# Mutations in a nanobody against a bacterial carrier domain-containing protein

Target, a bacterial carrier domain-containing protein: MERTEILSIMNAIMAKKGRAEITDESQATRDVNFRSLDFSEAALRIEMKIDRELTFDAASMRKIETVKDVLDFFEEATKPA

Starting nanobody, numbered sequentially along the chain: EVQLVESGGGLVQPGGSLTLSCAASGSTSSIEVTAWYRQAPGKKRELVAGIFILGTTLYMDSVKGRFTISRDNAKNSVYLQMNSLRAEDTAVYYCAAGVWNIGLLPEEFDYWGQGTLVTVSS

Predicted structure:
Amino acid sequence: MERTEILSIMNAIMAKKGRAEITDESQATRDVNFRSLDFSEAALRIEMKIDRELTFDAASMRKIETVKDVLDFFEEATKPA
Amino acid sequence: EVQLVESGGGLVQPGGSLTLSCAASGSTSSIEVTAWYRQAPGKKRELVAGIFILGTTLYMDSVKGRFTISRDNAKNSVYLQMNSLRAEDTAVYYCAAGVWNIGLLPEEFDYWGQGTLVTVSS
Repeated sequence: MERTEILSIMNAIMAKKGRAEITDESQATRDVNFRSLDFSEAALRIEMKIDRELTFDAASMRKIETVKDVLDFFEEATKPA
Repeated sequence: EVQLVESGGGLVQPGGSLTLSCAASGSTSSIEVTAWYRQAPGKKRELVAGIFILGTTLYMDSVKGRFTISRDNAKNSVYLQMNSLRAEDTAVYYCAAGVWNIGLLPEEFDYWGQGTLVTVSS
């Protein structure tokens, strides 16, 4: 899944919750109000769209601090096998 | 604010099982992720397992297939079922909870319990 599509999914969640659009990948997820619940919801929406479950690897997830890290995680997780 | 209390630690033989509990009280409706960490003497605190409020779970490779994290929303509690225990599982186990911590970084959790000791010894 392309990074622009992943960001669009994240921003659809933000808009639904009345939060400002995420425009700067370098910001910490906390600083743009992207919460653990929003990450989980994004994962579910992505799974529905690609029609498969994502595998969550603890080592990969421990790197996530910024919006860029979330985009990198989902881009890698959605690559064809 | 949230208070977390761990329980269920103890002495167990190798190959044995224990269930740890993390009971949350206070403003628990704001908890969106809970994780278990452990710290053996002289070692860094390390992630064991995490659970997000919508049900996604993750495990470190060293415990995958042996440990199961679960949540009971009615009891505001998270559990760690530990099976096939080994001597290297000996540590103080801590639960942590928060809203913002996607990467399960220990410094990003808002709330910590006091810990429960697990000793695996013959």

All structures and outcomes were computational predictions, not laboratory measurements.

## G to P at position 103

Mutating binder G103 to proline was predicted to weaken binding. This CDR3 glycine had only grazed target M61, R62 and I64, and the variant could not be placed reliably. Proline may have restricted the loop's backbone.

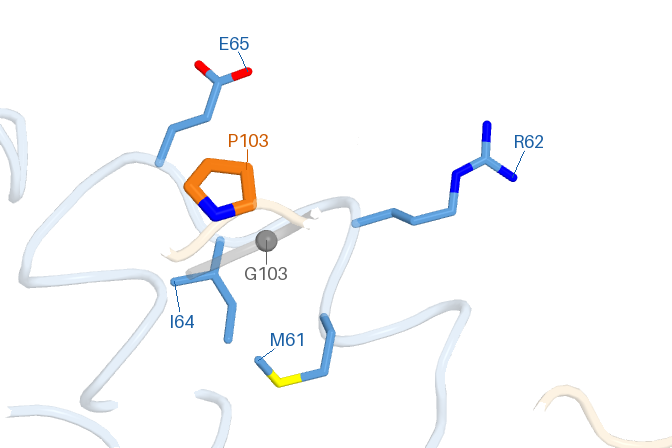
G to P at position 103, with the old residue gray, the new one orange and target M61, R62, I64 and E65 blue. The close-ups each come from a single predicted structure, whose polar contacts are dashed; the text counts only contacts that most of the models share.

## E to V at position 32 and G to Y at position 103

Valine at 32 with tyrosine at 103 gave a large predicted loss, with no dependable binding mode. Binder E32 had formed a salt bridge with target R35 and a hydrogen bond to the target L37 backbone. Valine's side chain can make neither, and tyrosine may have crowded CDR3.

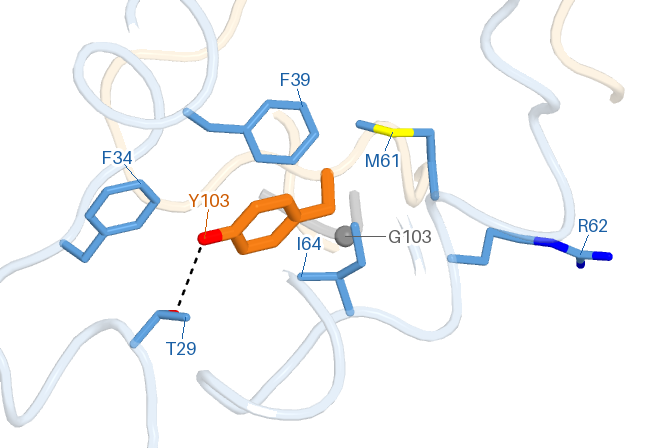
G to Y at position 103, with target F39, M61, R62 and I64.

## L to H at position 54 and D to L at position 110

With histidine at 54 and leucine at 110, predicted binding was greatly reduced. Binder L54, in CDR2, had rested against target L37, S40 and E41, whereas binder D110 had no persistent partner. Histidine may have suited that patch poorly, but the modelled complex was too uncertain to tell.

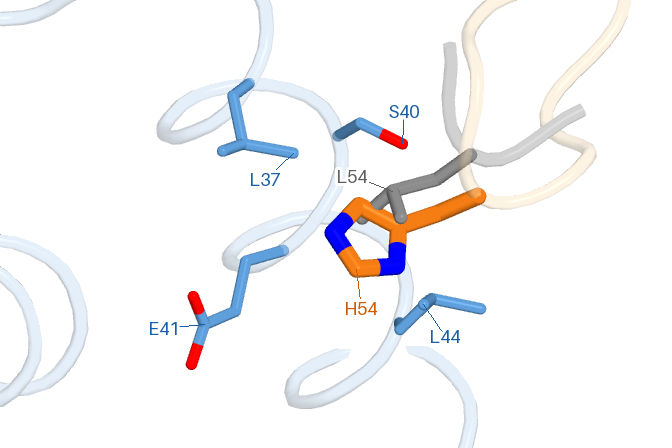
L to H at position 54, with target L37, S40, E41 and L44.

## L to Y at position 54

The variant with tyrosine at 54 was predicted to bind more weakly. No clear arrangement emerged, possibly because the ring was too bulky for leucine's place beside target L37, S40 and E41.

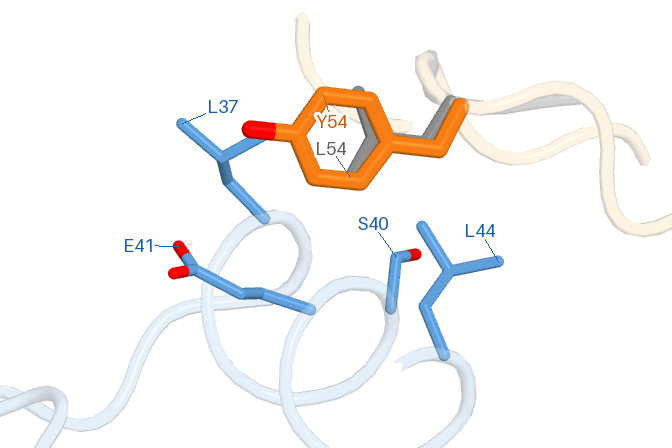
L to Y at position 54, with target L37, S40, E41 and L44.

## V to L at position 33 and D to K at position 110

Leucine at 33 and lysine at 110 were predicted to be tolerated, but were not kept. Neither touched the target consistently. Binder position 33 lost its contact with target S36, and binder V99 lost its hydrogen bonds to that serine and its packing against target R35. New contacts from binder L47 to target A58 and binder L104 to target M61 may have compensated.

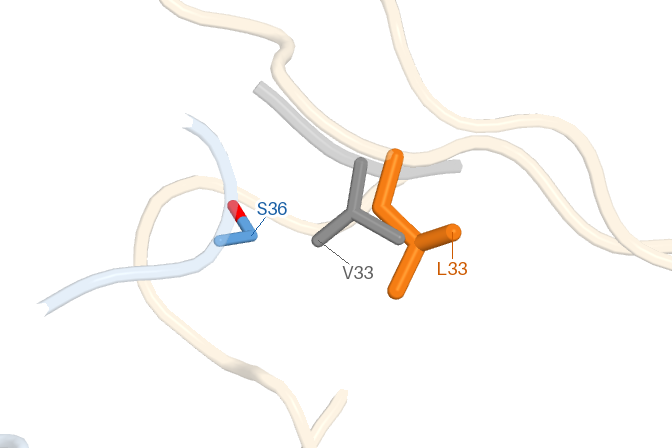
V to L at position 33, with target S36.

## D to Y at position 110

Tyrosine at 110 was predicted to be damaging and left the nanobody's placement uncertain. Binder D110 had made no stable contact with the target, so the contacts did not explain the loss.

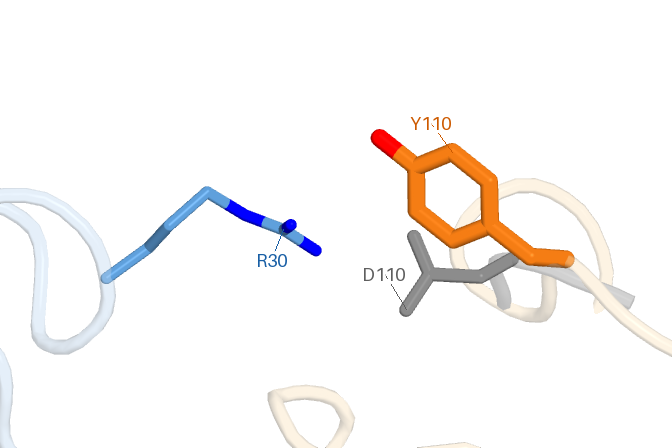
D to Y at position 110, with target R30.

## G to E at position 103

Glutamate at 103 was predicted to weaken binding sharply, and no credible complex emerged. Although target R62 offered an opposite charge nearby, the site may have lacked room for a long, charged side chain.

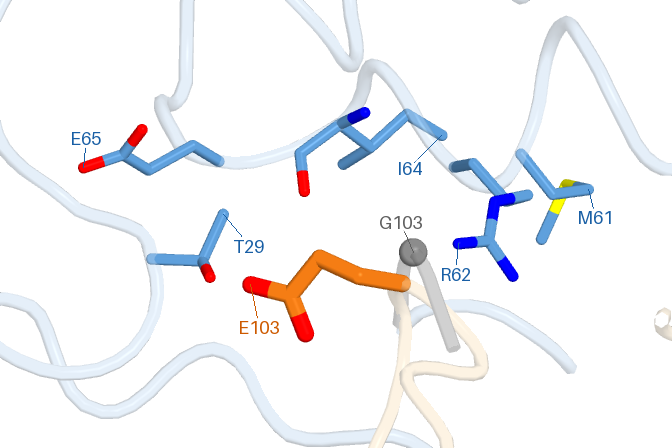
G to E at position 103, with target M61, R62, I64 and E65.

## L to I at position 54 and G to F at position 103

Combining isoleucine at 54 with phenylalanine at 103 produced a large predicted loss and no reliable structure. The ring may have crowded target M61, R62 and I64, or isoleucine may have disturbed packing near target L37. The effects could not be separated.

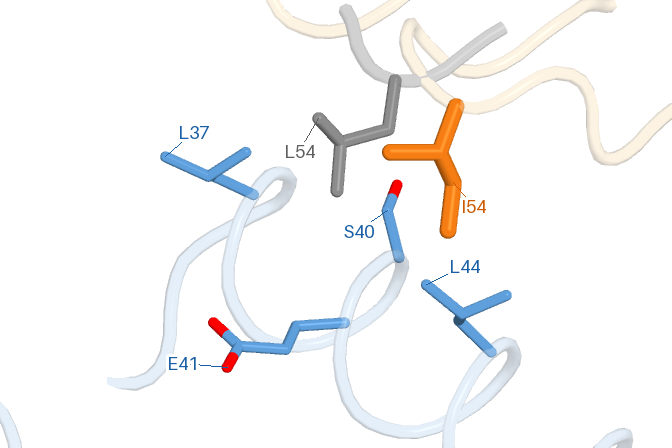
L to I at position 54, with target L37, S40, E41 and L44.

## V to F at position 99 and G to A at position 103

Predicted binding was essentially unchanged by phenylalanine at 99 with alanine at 103, and the parent sequence was retained. Binder F99 preserved valine's packing against target R35 and its hydrogen bonds to target S36, plausibly because those bonds used the binder's backbone. The small binder A103 fitted against target R62, while binder L105 lost contact with target E65.

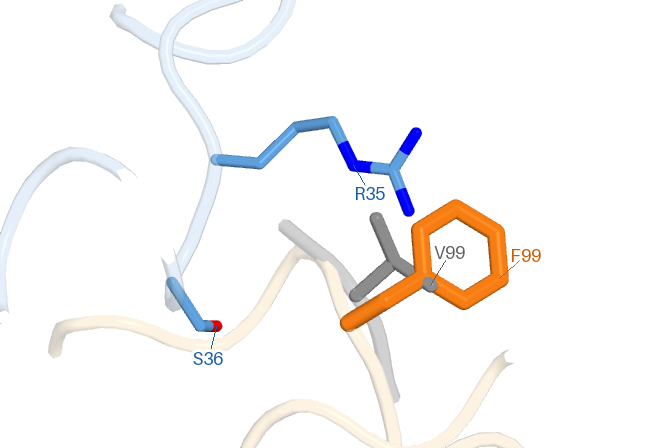
V to F at position 99, with target R35 and S36.

## L to V at position 58

Valine at 58 was predicted to strengthen binding, and this variant became the parent sequence. Leucine had contacted target A58 and M61; valine kept both and added target F56 and D57. Binder L105 also reached target R62. The shorter hydrophobic side chain may have let CDR2 settle closer.

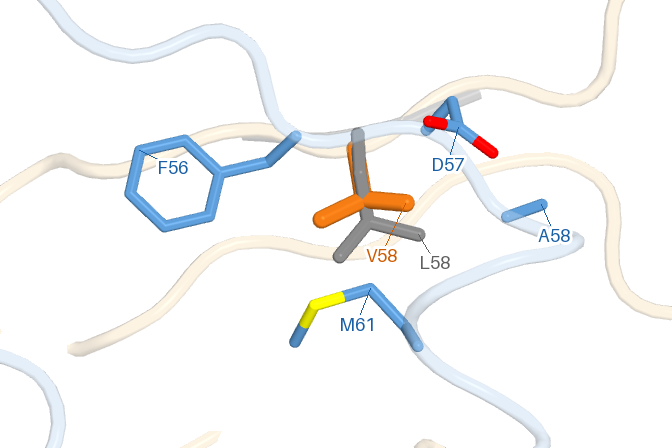
L to V at position 58, with target F56, D57, A58 and M61.

## T to S at position 56 and L to R at position 105

Serine at 56 with arginine at 105 gave a predicted gain, and both were carried forward. Binder S56 touched target F56, as threonine had. Where leucine had lain against target R62 and E65, binder R105 hydrogen-bonded to the backbone of target R62 and I64. Arginine donates readily to backbone carbonyls, which may explain the gain, although neither mutation was isolated. Binder V58 lost contact with target D57, and binder D61 lay near that like-charged residue.

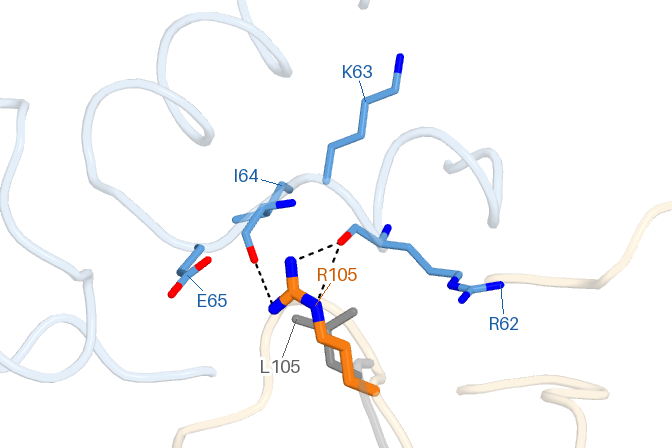
L to R at position 105, with target R62, K63, I64 and E65.

## S to T at position 56 and W to D at position 100

Restoring threonine at 56 while placing aspartate at 100 reduced predicted binding. Binder W100 had spread across target R30, N33, F34 and R35. Aspartate retained only the last of these and hydrogen-bonded to target S36, while binder E32 and V99 stopped packing against target R35. New contacts, including binder T56 with target A43, apparently did not make up for the lost aromatic surface, though either mutation could have contributed.

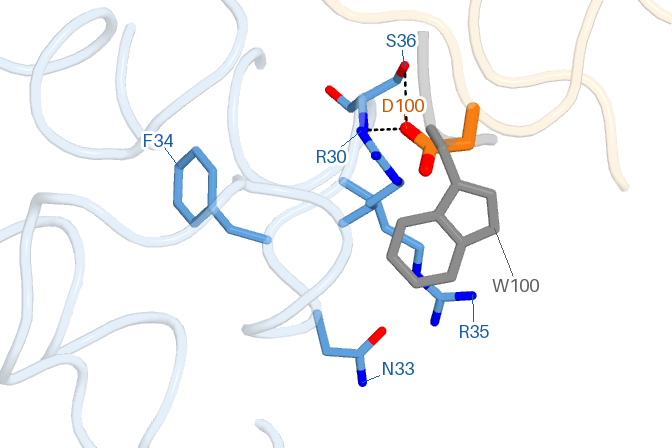
W to D at position 100, with target R30, N33, F34, R35 and S36.

## L to D at position 54 and S to M at position 56

Aspartate at 54 with methionine at 56 was predicted to be severely damaging. Binder D54 kept target L37 and hydrogen-bonded to target S40, but gave up leucine's packing against target S40, E41 and L44. Binder M56 extended beyond target F56 to F39 and S40, and binder R105 lost its bond to target I64. Reduced hydrophobic contact, repulsion from target E41 and crowding by methionine were all possible causes.

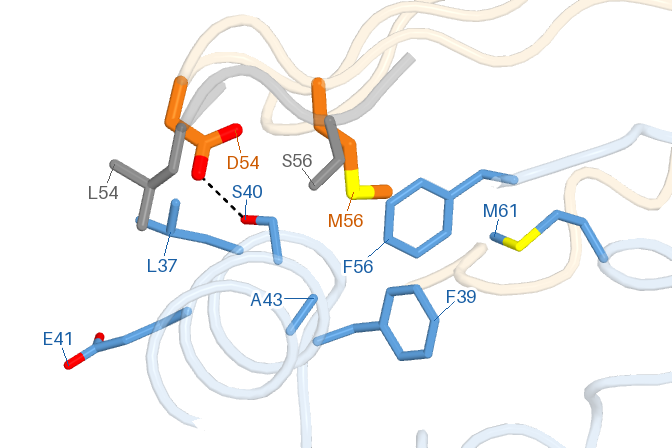
L to D at position 54 and S to M at position 56, with target L37, F39, S40, E41 and F56.

## L to I at position 54 and T to W at position 57

The variant carrying isoleucine at 54 and tryptophan at 57 was predicted to bind far more weakly. Isoleucine met target L37, S40, E41 and L44, just as leucine had, and tryptophan, like threonine, only brushed target F56. The contacts left this loss unexplained.

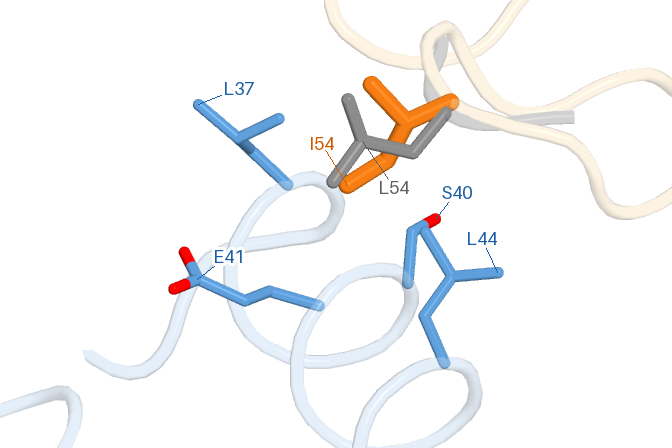
L to I at position 54, with target L37, S40, E41 and L44.

## G to D at position 103

Aspartate at 103 caused a large predicted loss and left the complex poorly defined. Together with the glutamate result, this suggested that a carboxylate was hard to accommodate in glycine's place beside target M61, R62 and I64.

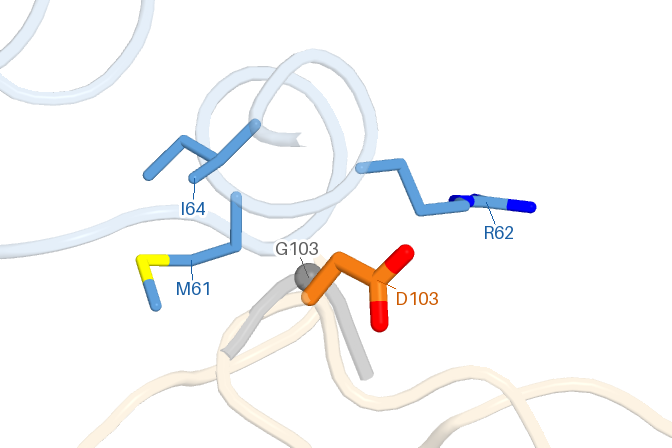
G to D at position 103, with target M61, R62 and I64.

## S to V at position 56 and G to S at position 103

Valine at 56 with serine at 103 was predicted to be advantageous, and both entered the parent sequence. Binder V56 kept target F56 and added target S40. Binder S103 rested against target R62, which glycine had only skimmed, and binder R105 gained packing there and a salt bridge with target E65. Modestly larger side chains may have filled spare space, but neither mutation could be credited alone.

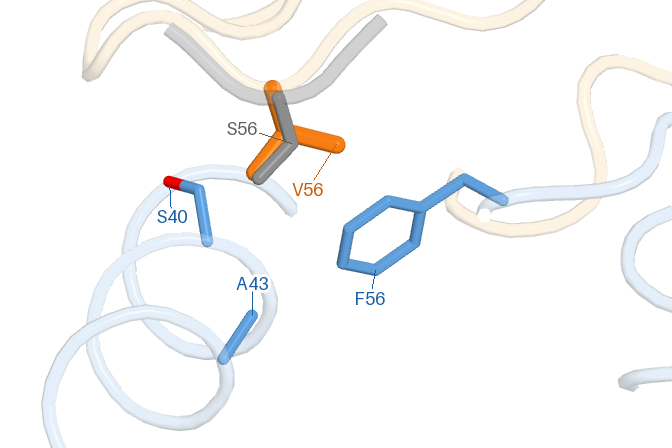
S to V at position 56, with target S40, A43 and F56.

## Combined mutations at positions 56, 58, 103 and 105

The best design carried T to V at position 56, L to V at position 58, G to S at position 103 and L to R at position 105. It was predicted to bind far more tightly than the starting nanobody, with a confidently modelled interface.

Final sequence: EVQLVESGGGLVQPGGSLTLSCAASGSTSSIEVTAWYRQAPGKKRELVAGIFILGVTVYMDSVKGRFTISRDNAKNSVYLQMNSLRAEDTAVYYCAAGVWNISLRPEEFDYWGQGTLVTVSS

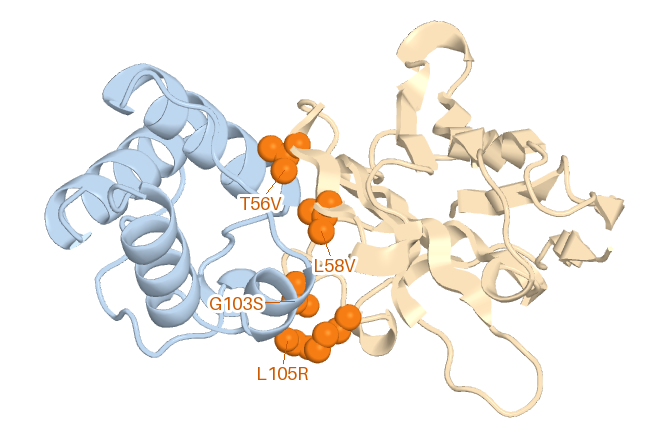
The final complex, with the target pale blue, the binder pale orange and the mutated side chains as orange spheres.

The predictions favored preserving the binder's contacts around target R35 and S36: the E32 salt bridge, the aromatic W100, the hydrophobic I102 and backbone hydrogen bonds from positions 99 and 101. In CDR2, they favored a hydrophobic face, with binder F52 retained, leucine at 54 against the target helix from L37 to L44, and compact valines at 56 and 58 around target F56. Beside target R62 to E65, they favored a small, uncharged residue at binder position 103 and arginine at 105, though support for positions 56 and 105 came only from paired mutations.

The predictions disfavored proline or acidic residues at binder position 103 and tyrosine at 54 or 110. Paired mutations also argued, less directly, against aromatic rings at 103, other replacements for binder L54, and removal of binder E32 or W100.